The starting design is a nanobody modelled against an Lrp/AsnC family transcriptional regulator from Thermoprotei, and it meets this target with all three CDR loops and part of its framework. All structures and binding effects here come from a computer model, not from measurement.

Target sequence: MEAVLLINCIPGKEDEISQKLRTLPWVKVVYLVYGTYDIVVVIDVPTRDDLRTLVTKHIRGINGILSTTTLLVYERYEGLSV

Starting nanobody: QVQLQESGGGLVQAGGSLRLSCAASGSGISIKPAGWYRQAPGKLRELVAAISIYRTTIYADSVKGRFTISRDNAKNTVYLQMNSLKAEDTAVYYCNARIYRGSRLNSYWGQGTQVTVSS

In silico complex, binder last:
């Protein structure tokens, strides 16, 4: 099960938070981004309960995170020209 | 073909200890995240512990302080040390491992090993 997590955090904490996130189980990639959100995380978990546990008990508890928004992936297409 | 083999289950008295092993077999295998799950009769399968390739761990609240997940990356093996066992720990324990195949992170499950805790 794949999900995309959109994170806002305290300004200046992006790198510290990202280094913690990248070591967690089921975290595939961590992007630091410009715009409405500060950090985007791609997550791939064995079960939906694992996603809830990871986000609510381990990600949201990281100091400096202000909000998280979870987007459940229902379908993914790979680009054909790459 | 990737196969996961659990071992180390059995019958143990309350307060006792067991060590579960989960070995992955196959050519070119590198386990990424891995975890232990358990399912008691009439209950849903639940997460017990998970570990990343950097050895960052997650535990269910019910096992914190009693169980320890670990890994040996050279042997493609994941362990669960279970101490201070209680009757409520009685379940079939399943290993899950995530392994890249091309660009996709595939999930693999073992067949399970029975753990029975008696008083």
């Amino acid at each position: 099960m794949e999900a995309v997590l959109l994170i806002n955090c305290i300004p200046g904490k992006e790198d510290e938070i990202s280094q913690k996130l990248r070591t967690l189980p089921w975290v595939k990639v961590v992007y630091l981004v410009y715009g409405t959100y500060d950090i985007v995380v791609v997550i791939d978990v064995p079960t939906r309960d694992d996603l809830r546990t990871l986000v609510t008990k381990h990600i949201r508890g990281i100091n400096g995170i202000l909000s998280t928004t979870t987007l459940l992936v229902y379908e993914r297409y790979e680009g054909l020209s790459v | 073909q990737v196969q996961l083999q659990e071992s180390g289950g059995g019958l143990v008295q309350a307060g006792g200890s067991l060590r579960l092993s989960c070995a992955a077999s196959g050519s070119g295998i590198s386990i990424k995240p891995a975890g232990w799950y358990r399912q008691a009769p009439g209950k849903l399968r639940e997460l017990v512990a998970a570990i990343s390739i950097y050895r960052t761990t997650i535990y269910a609240d019910s096992v914190k302080g009693r169980f320890t997940i670990s890994r040996d990356n050279a042997k493609n093996t994941v362990y669960l040390q279970m101490n201070s066992l209680k009757a409520e720990d009685t379940a079939v324990y399943y290993c899950n491992a995530r392994i890249y195949r091309g660009s996709r992170l595939n999930s693999y499950w073992g067949q399970g090993t029975q753990v029975t805790v008696s008083s």

Numbering is sequential along each chain and follows no antibody scheme. The binder's P33, L47, A50 and I58 gather around the target's P25 and W26, while S52, Y54 and T56 of CDR2 meet target T23. In CDR3, N96 and R98 cover the target's D44 to P46 stretch, L105 rests on its K28, and R104 lies near its R76. From the framework, Y37 hydrogen-bonds to target D50 and D61 forms a salt bridge with target K57. Each round makes one replacement in the incumbent, the best design so far, and is judged against it.

Round 1 makes A50->W in CDR2, and predicted binding is much weaker. The alanine's methyl group lies against the target's P25 and W26, whereas with tryptophan the binder cannot be placed reliably. A snug site probably has no room for an indole ring.

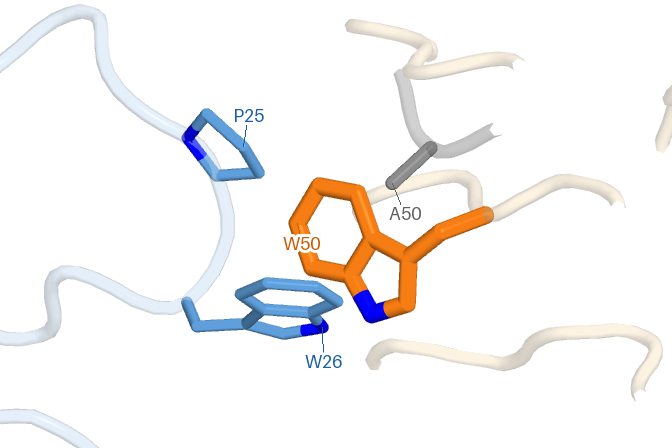
A50->W beside target P25 and W26, with the old side chain gray, the new one orange and target residues blue. Only one of the repeated predictions is pictured each time, with dashes for its possible hydrogen bonds; the text goes by what most predictions agree on, which may be fewer bonds.

Round 2 tries R98->N in CDR3, which scores below the incumbent. Arginine lies along the target's D44, V45 and P46, hydrogen-bonds to the backbone of D44 and V45, and forms a salt bridge with D44. Asparagine only grazes target W26 and seems too short to cover that stretch.

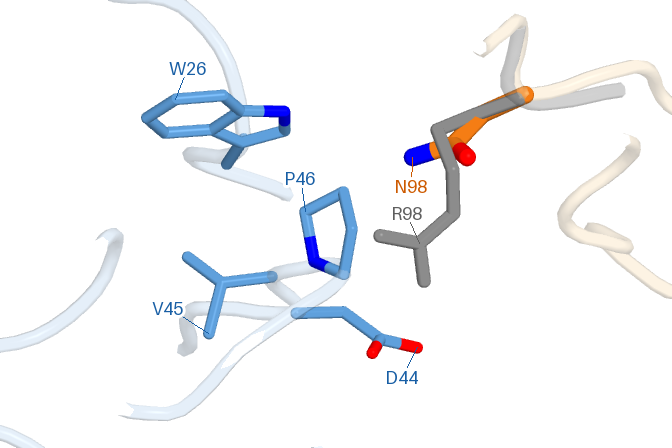
R98->N with target W26, D44, V45 and P46.

In round 3, I58->Y in CDR2 is expected to hurt badly. Isoleucine fits against the target's P25 and H58, but the tyrosine variant has no dependable docked arrangement. A long, flat ring may be a poor substitute for a compact aliphatic group here.

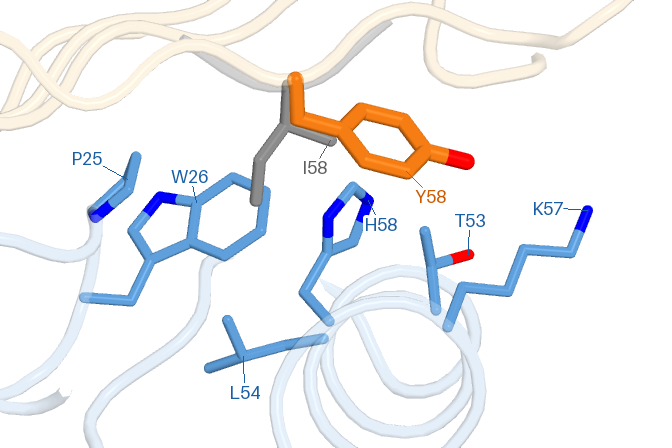
I58->Y laid onto the earlier design's pose, near target P25, W26 and H58.

Round 4 brings R98->P, and the predicted effect is negative. Proline keeps none of arginine's contacts, and the binder's P33 comes away from target P25 and W26. New contacts, from binder L47, I58 and Y100 to target T53, W26 and K28 respectively, do not compensate. Proline lacks reach, and its constrained backbone may also shift how the binder sits.

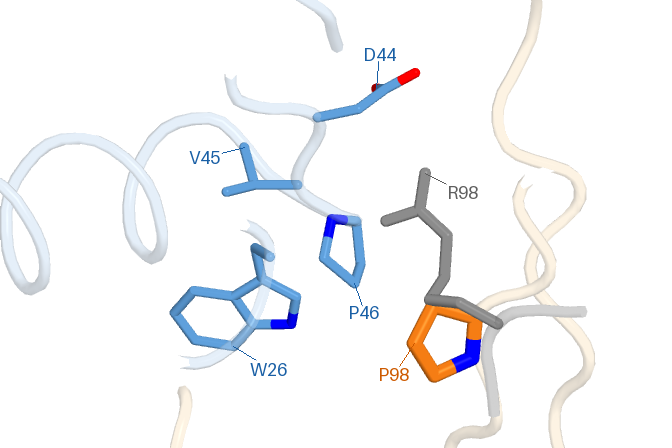
R98->P with target W26 and D44 to P46.

With N96->T in round 5, the design underperforms heavily in silico. Asparagine sits against target P46, and with threonine the binder's placement becomes uncertain. The two are similar in size, so threonine's branch next to the backbone may be the difficulty, though the contacts do not establish this.

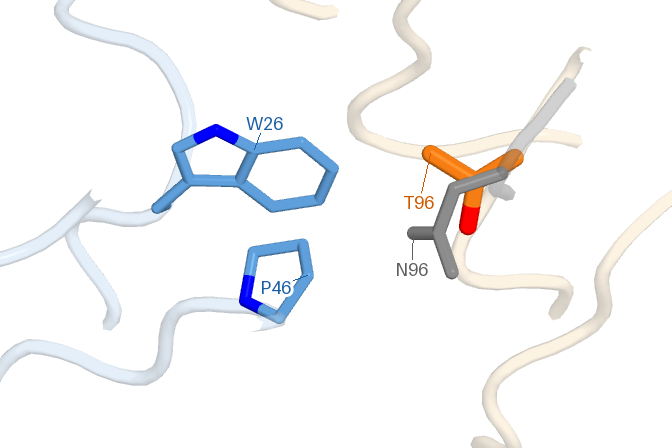
N96->T near target W26 and P46.

Round 6 makes R98->H, and predicted binding is stronger. Histidine still covers the target's D44, V45 and P46 and hydrogen-bonds to the D44 backbone, while framework W109 gains contact with target P46. The salt bridge and the bond to V45 are gone, suggesting that covering this surface matters more than pairing charges. H98 is carried forward.

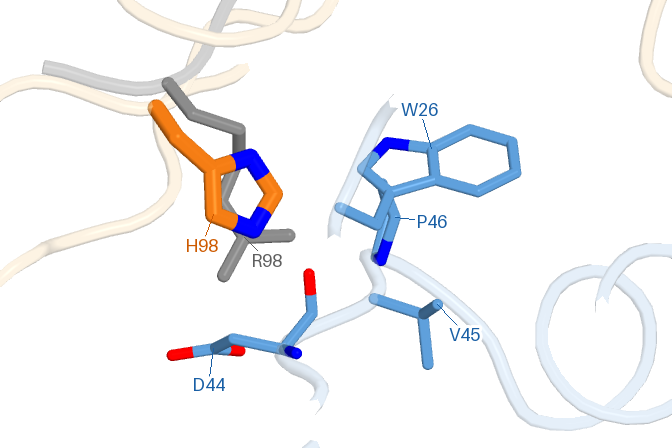
R98->H alongside target W26, D44, V45 and P46.

In round 7, I58->W scores far below the new incumbent. Isoleucine's fit against target P25 and H58 gives way to a complex that cannot be modelled with confidence. Taken with the tyrosine result, this points to a site with little tolerance for large aromatic rings.

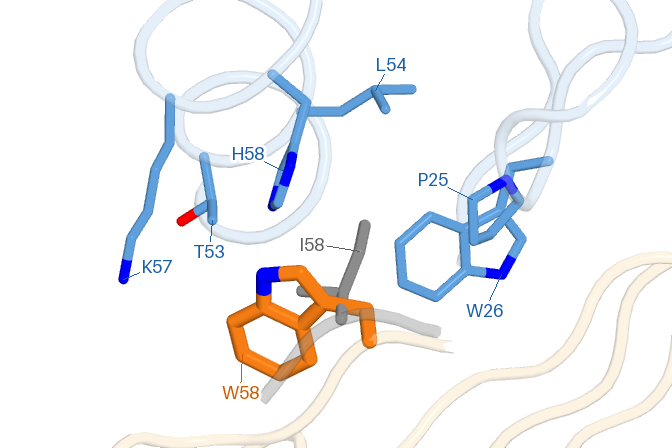
I58->W among target P25, W26, T53, L54, K57 and H58.

Round 8 tests T56->L in CDR2, with a strongly negative predicted effect. Threonine hydrogen-bonds to both the side chain and the backbone of target T23 and touches T23 through P25. Leucine still touches T23 and L24 but has no hydroxyl. Nonpolar contact alone apparently cannot stand in for those bonds.

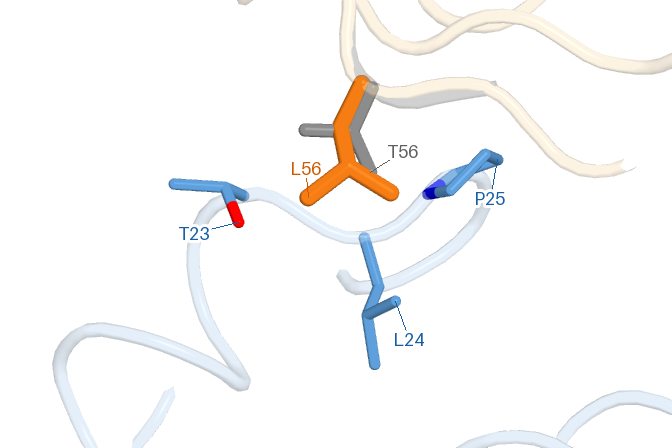
T56->L beside target T23, L24 and P25.

The replacement in round 9, R104->S in CDR3, is expected to hurt. Arginine sits near the target's R76, so removing its positive charge might seem attractive. Yet serine finds no lasting contact, and the neighbouring binder residue L105 loses target K28. Any electrostatic relief may be outweighed by a change in how the loop lies.

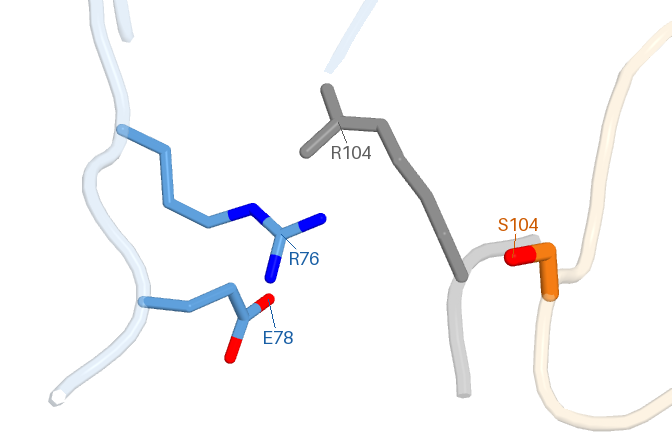
R104->S near target R76 and E78.

Round 10 tries R104->P, and predicted binding is weaker. Proline also removes the like charge without engaging the target. Binder L105 again leaves target K28, and H98 no longer lies closely against target D44 and V45. The disturbance seems to spread along CDR3.

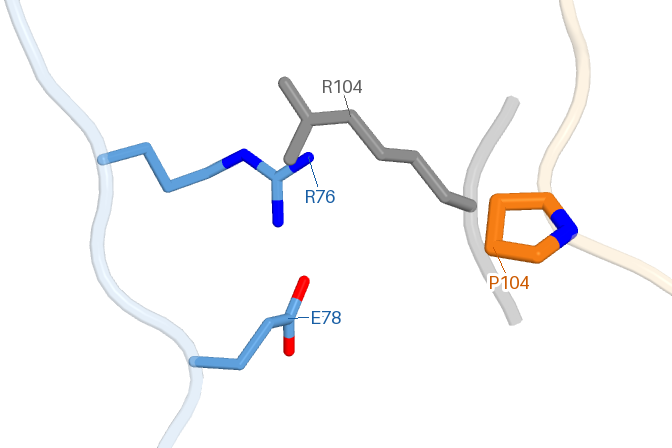
R104->P with target R76 and E78.

In round 11, H98->M outperforms the incumbent in silico. Methionine gives up histidine's hydrogen bond to the target's D44 backbone but stays against D44, V45 and P46, and binder S103 gains a hydrogen bond to target E78. A long, flexible side chain plausibly follows this surface well while letting the loop settle. M98 joins the incumbent.

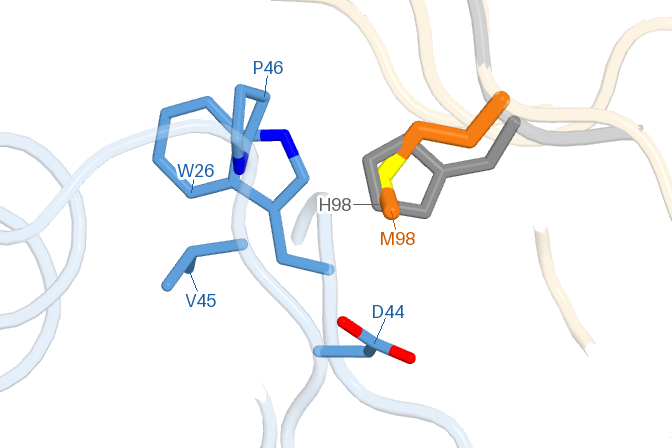
H98->M with target W26, D44, V45 and P46.

Round 12 makes S103->T in CDR3 and leaves predicted binding about the same. Both residues carry a hydroxyl, and both hydrogen-bond to target E78. The extra methyl group brings no evident benefit, so serine stays.

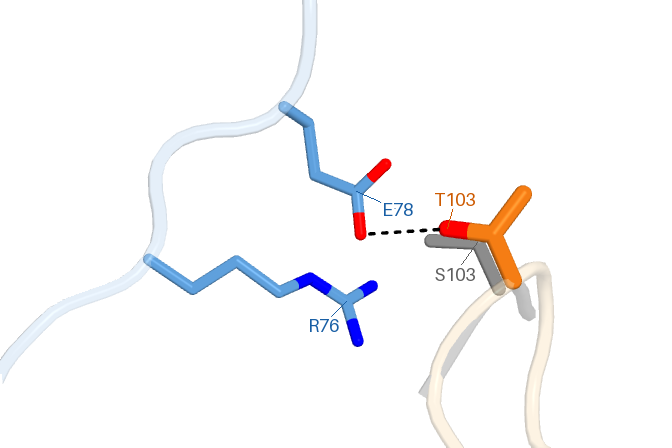
S103->T beside target R76 and E78.

Round 13 repeats N96->T, now alongside M98, and the predicted effect is strongly negative. Asparagine rests on target P46, while the threonine variant again finds no convincing position. The sensitivity at 96 therefore holds with either arginine or methionine at 98.

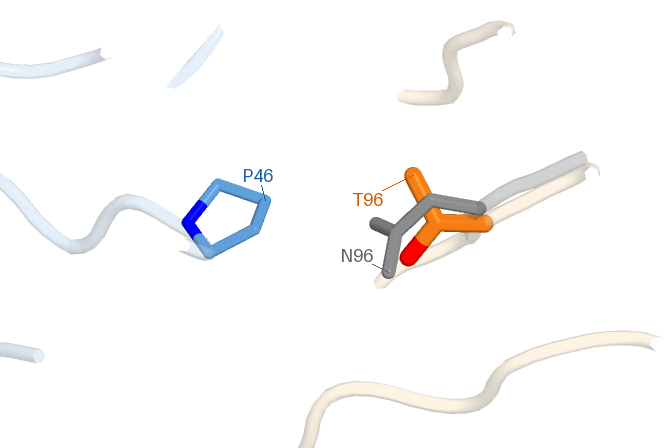
N96->T next to target P46.

In round 14, L105->Q in CDR3 scores below the incumbent. Leucine leans on target K28, whose side chain offers a hydrocarbon stretch beneath its charged tip. Glutamine merely brushes K28 and D44, and the bond from binder S103 to target E78 disappears. A nonpolar residue probably holds this part of the loop in place better.

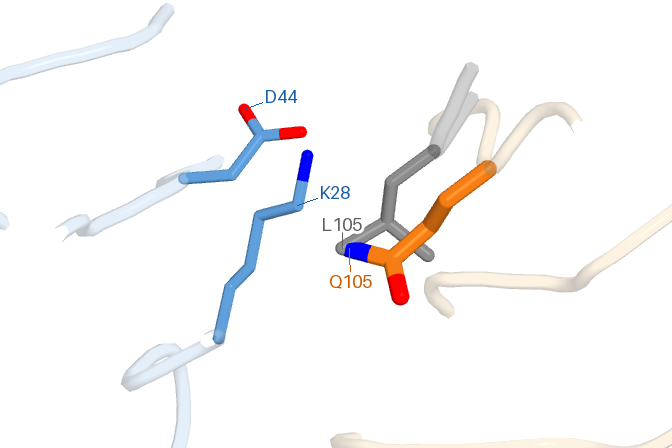
L105->Q with target K28 and D44.

Round 15 introduces S107->R in CDR3, and predicted binding is far weaker. Serine hardly reaches target P46, whereas arginine lies against V45 and P46 and engages D44 through a salt bridge and a backbone hydrogen bond. However, binder M98 trades target V45 and P46 for W26, and binder L47 trades target W26 for D50. Arginine appears to compete for the surface that methionine already occupies, so its new contacts come at a neighbour's expense.

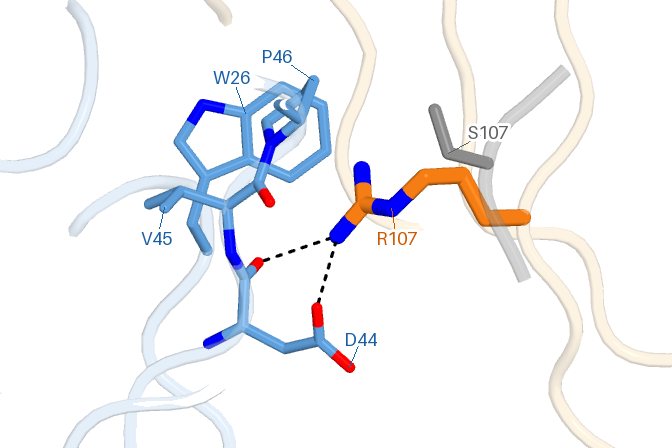
S107->R near target W26, D44, V45 and P46.

With P33->Y in CDR1, round 16 underperforms by a wide margin in silico. Tyrosine keeps proline's contacts with target P25 and W26, reaches V27, and hydrogen-bonds to the backbone of V27 and K28. Binder L105 also gains target D44, but S103 loses target E78 and W109 loses target P46 and T47. Accommodating the ring may pull other parts of the interface out of position.

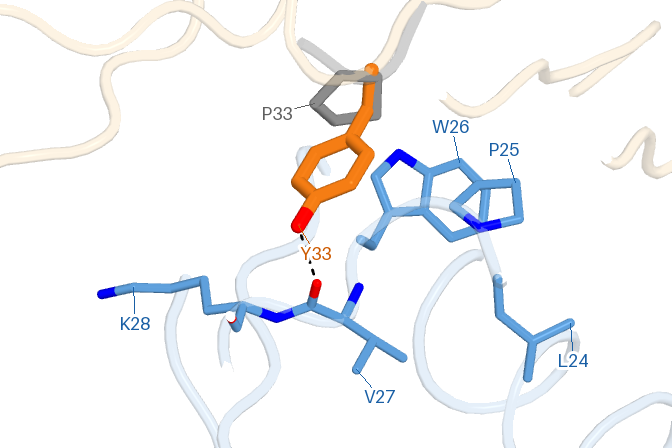
P33->Y along target L24 to K28.

In round 17, S103->G is expected to hurt. Serine hydrogen-bonds to target E78, while glycine makes no persistent contact. Since threonine is tolerated here, the missing hydroxyl is the likely cause, although added loop flexibility could contribute.

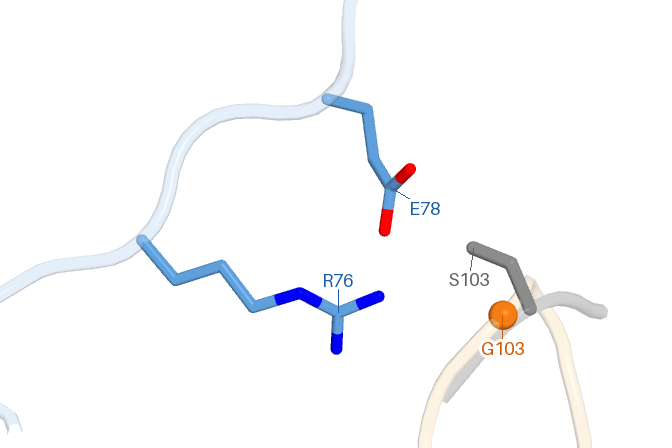
S103->G near target R76 and E78.

Round 18 makes I51->L in CDR2, which scores far below the incumbent. Isoleucine has only glancing contact with target P25, yet its isomer leaves the binding arrangement unresolved. The contacts do not explain this; the residue may help shape the segment carrying the binder's A50 and S52.

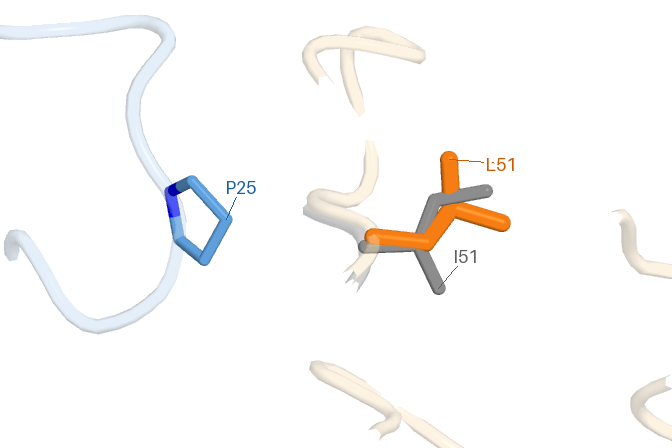
I51->L beside target P25.

Round 19 tries R104->Y, and the predicted effect is roughly neutral. Tyrosine removes the like-charge pairing and lies against the target's R76 and E78. Set beside serine and proline, this suggests that a large side chain matters more here than its charge. The incumbent keeps R104.

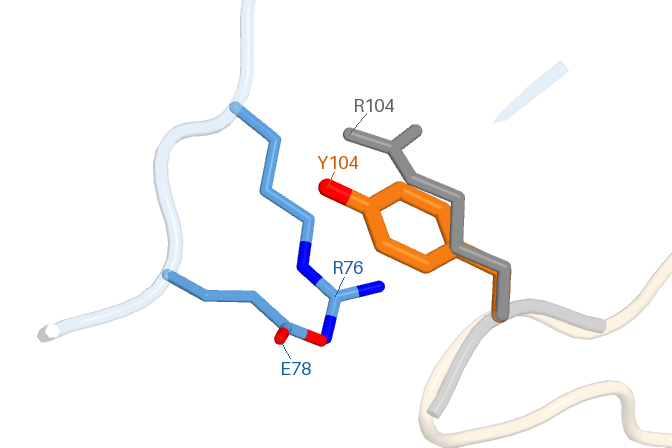
R104->Y with target R76 and E78.

The best design overall is the one from round 11. It differs from the start only by R98->M, reached by way of histidine, yet its predicted binding is far stronger and its interface is modelled with confidence.

Final nanobody: QVQLQESGGGLVQAGGSLRLSCAASGSGISIKPAGWYRQAPGKLRELVAAISIYRTTIYADSVKGRFTISRDNAKNTVYLQMNSLKAEDTAVYYCNAMIYRGSRLNSYWGQGTQVTVSS

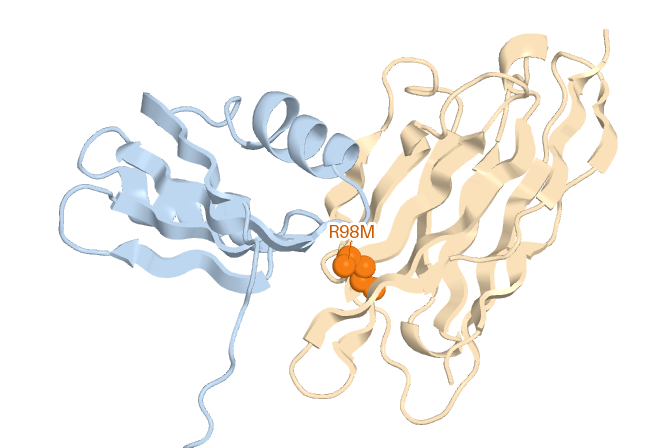
The whole final complex, with the target pale blue, the binder pale orange and the side chain changed by R98->M as orange spheres.

Against this target, the predictions favor compact nonpolar residues around its P25 and W26, namely the binder's P33, A50 and I58. They also favor a hydrogen-bonding threonine at binder position 56, which joins S52 in holding target T23. Framework Y37, L47 and W109 extend the modelled interface to target D50, W26 and P46, though no replacement tests them.

In CDR3, the predictions prefer a residue at 98 that covers the target's D44 to P46 stretch, with methionine the best of those tried and no salt bridge required. They favor a hydroxyl at 103 for target E78, a large side chain such as arginine or tyrosine at 104, and nonpolar leucine at 105 against target K28.

The binder changes expected to hurt are large aromatics at 33, 50 or 58, loss of the hydroxyl at 56 or 103, short side chains or proline at 98 or 104, polar glutamine at 105, and an arginine at 107 that intrudes on M98. N96 and I51 are best kept too, since even modest replacements there carry a large predicted cost.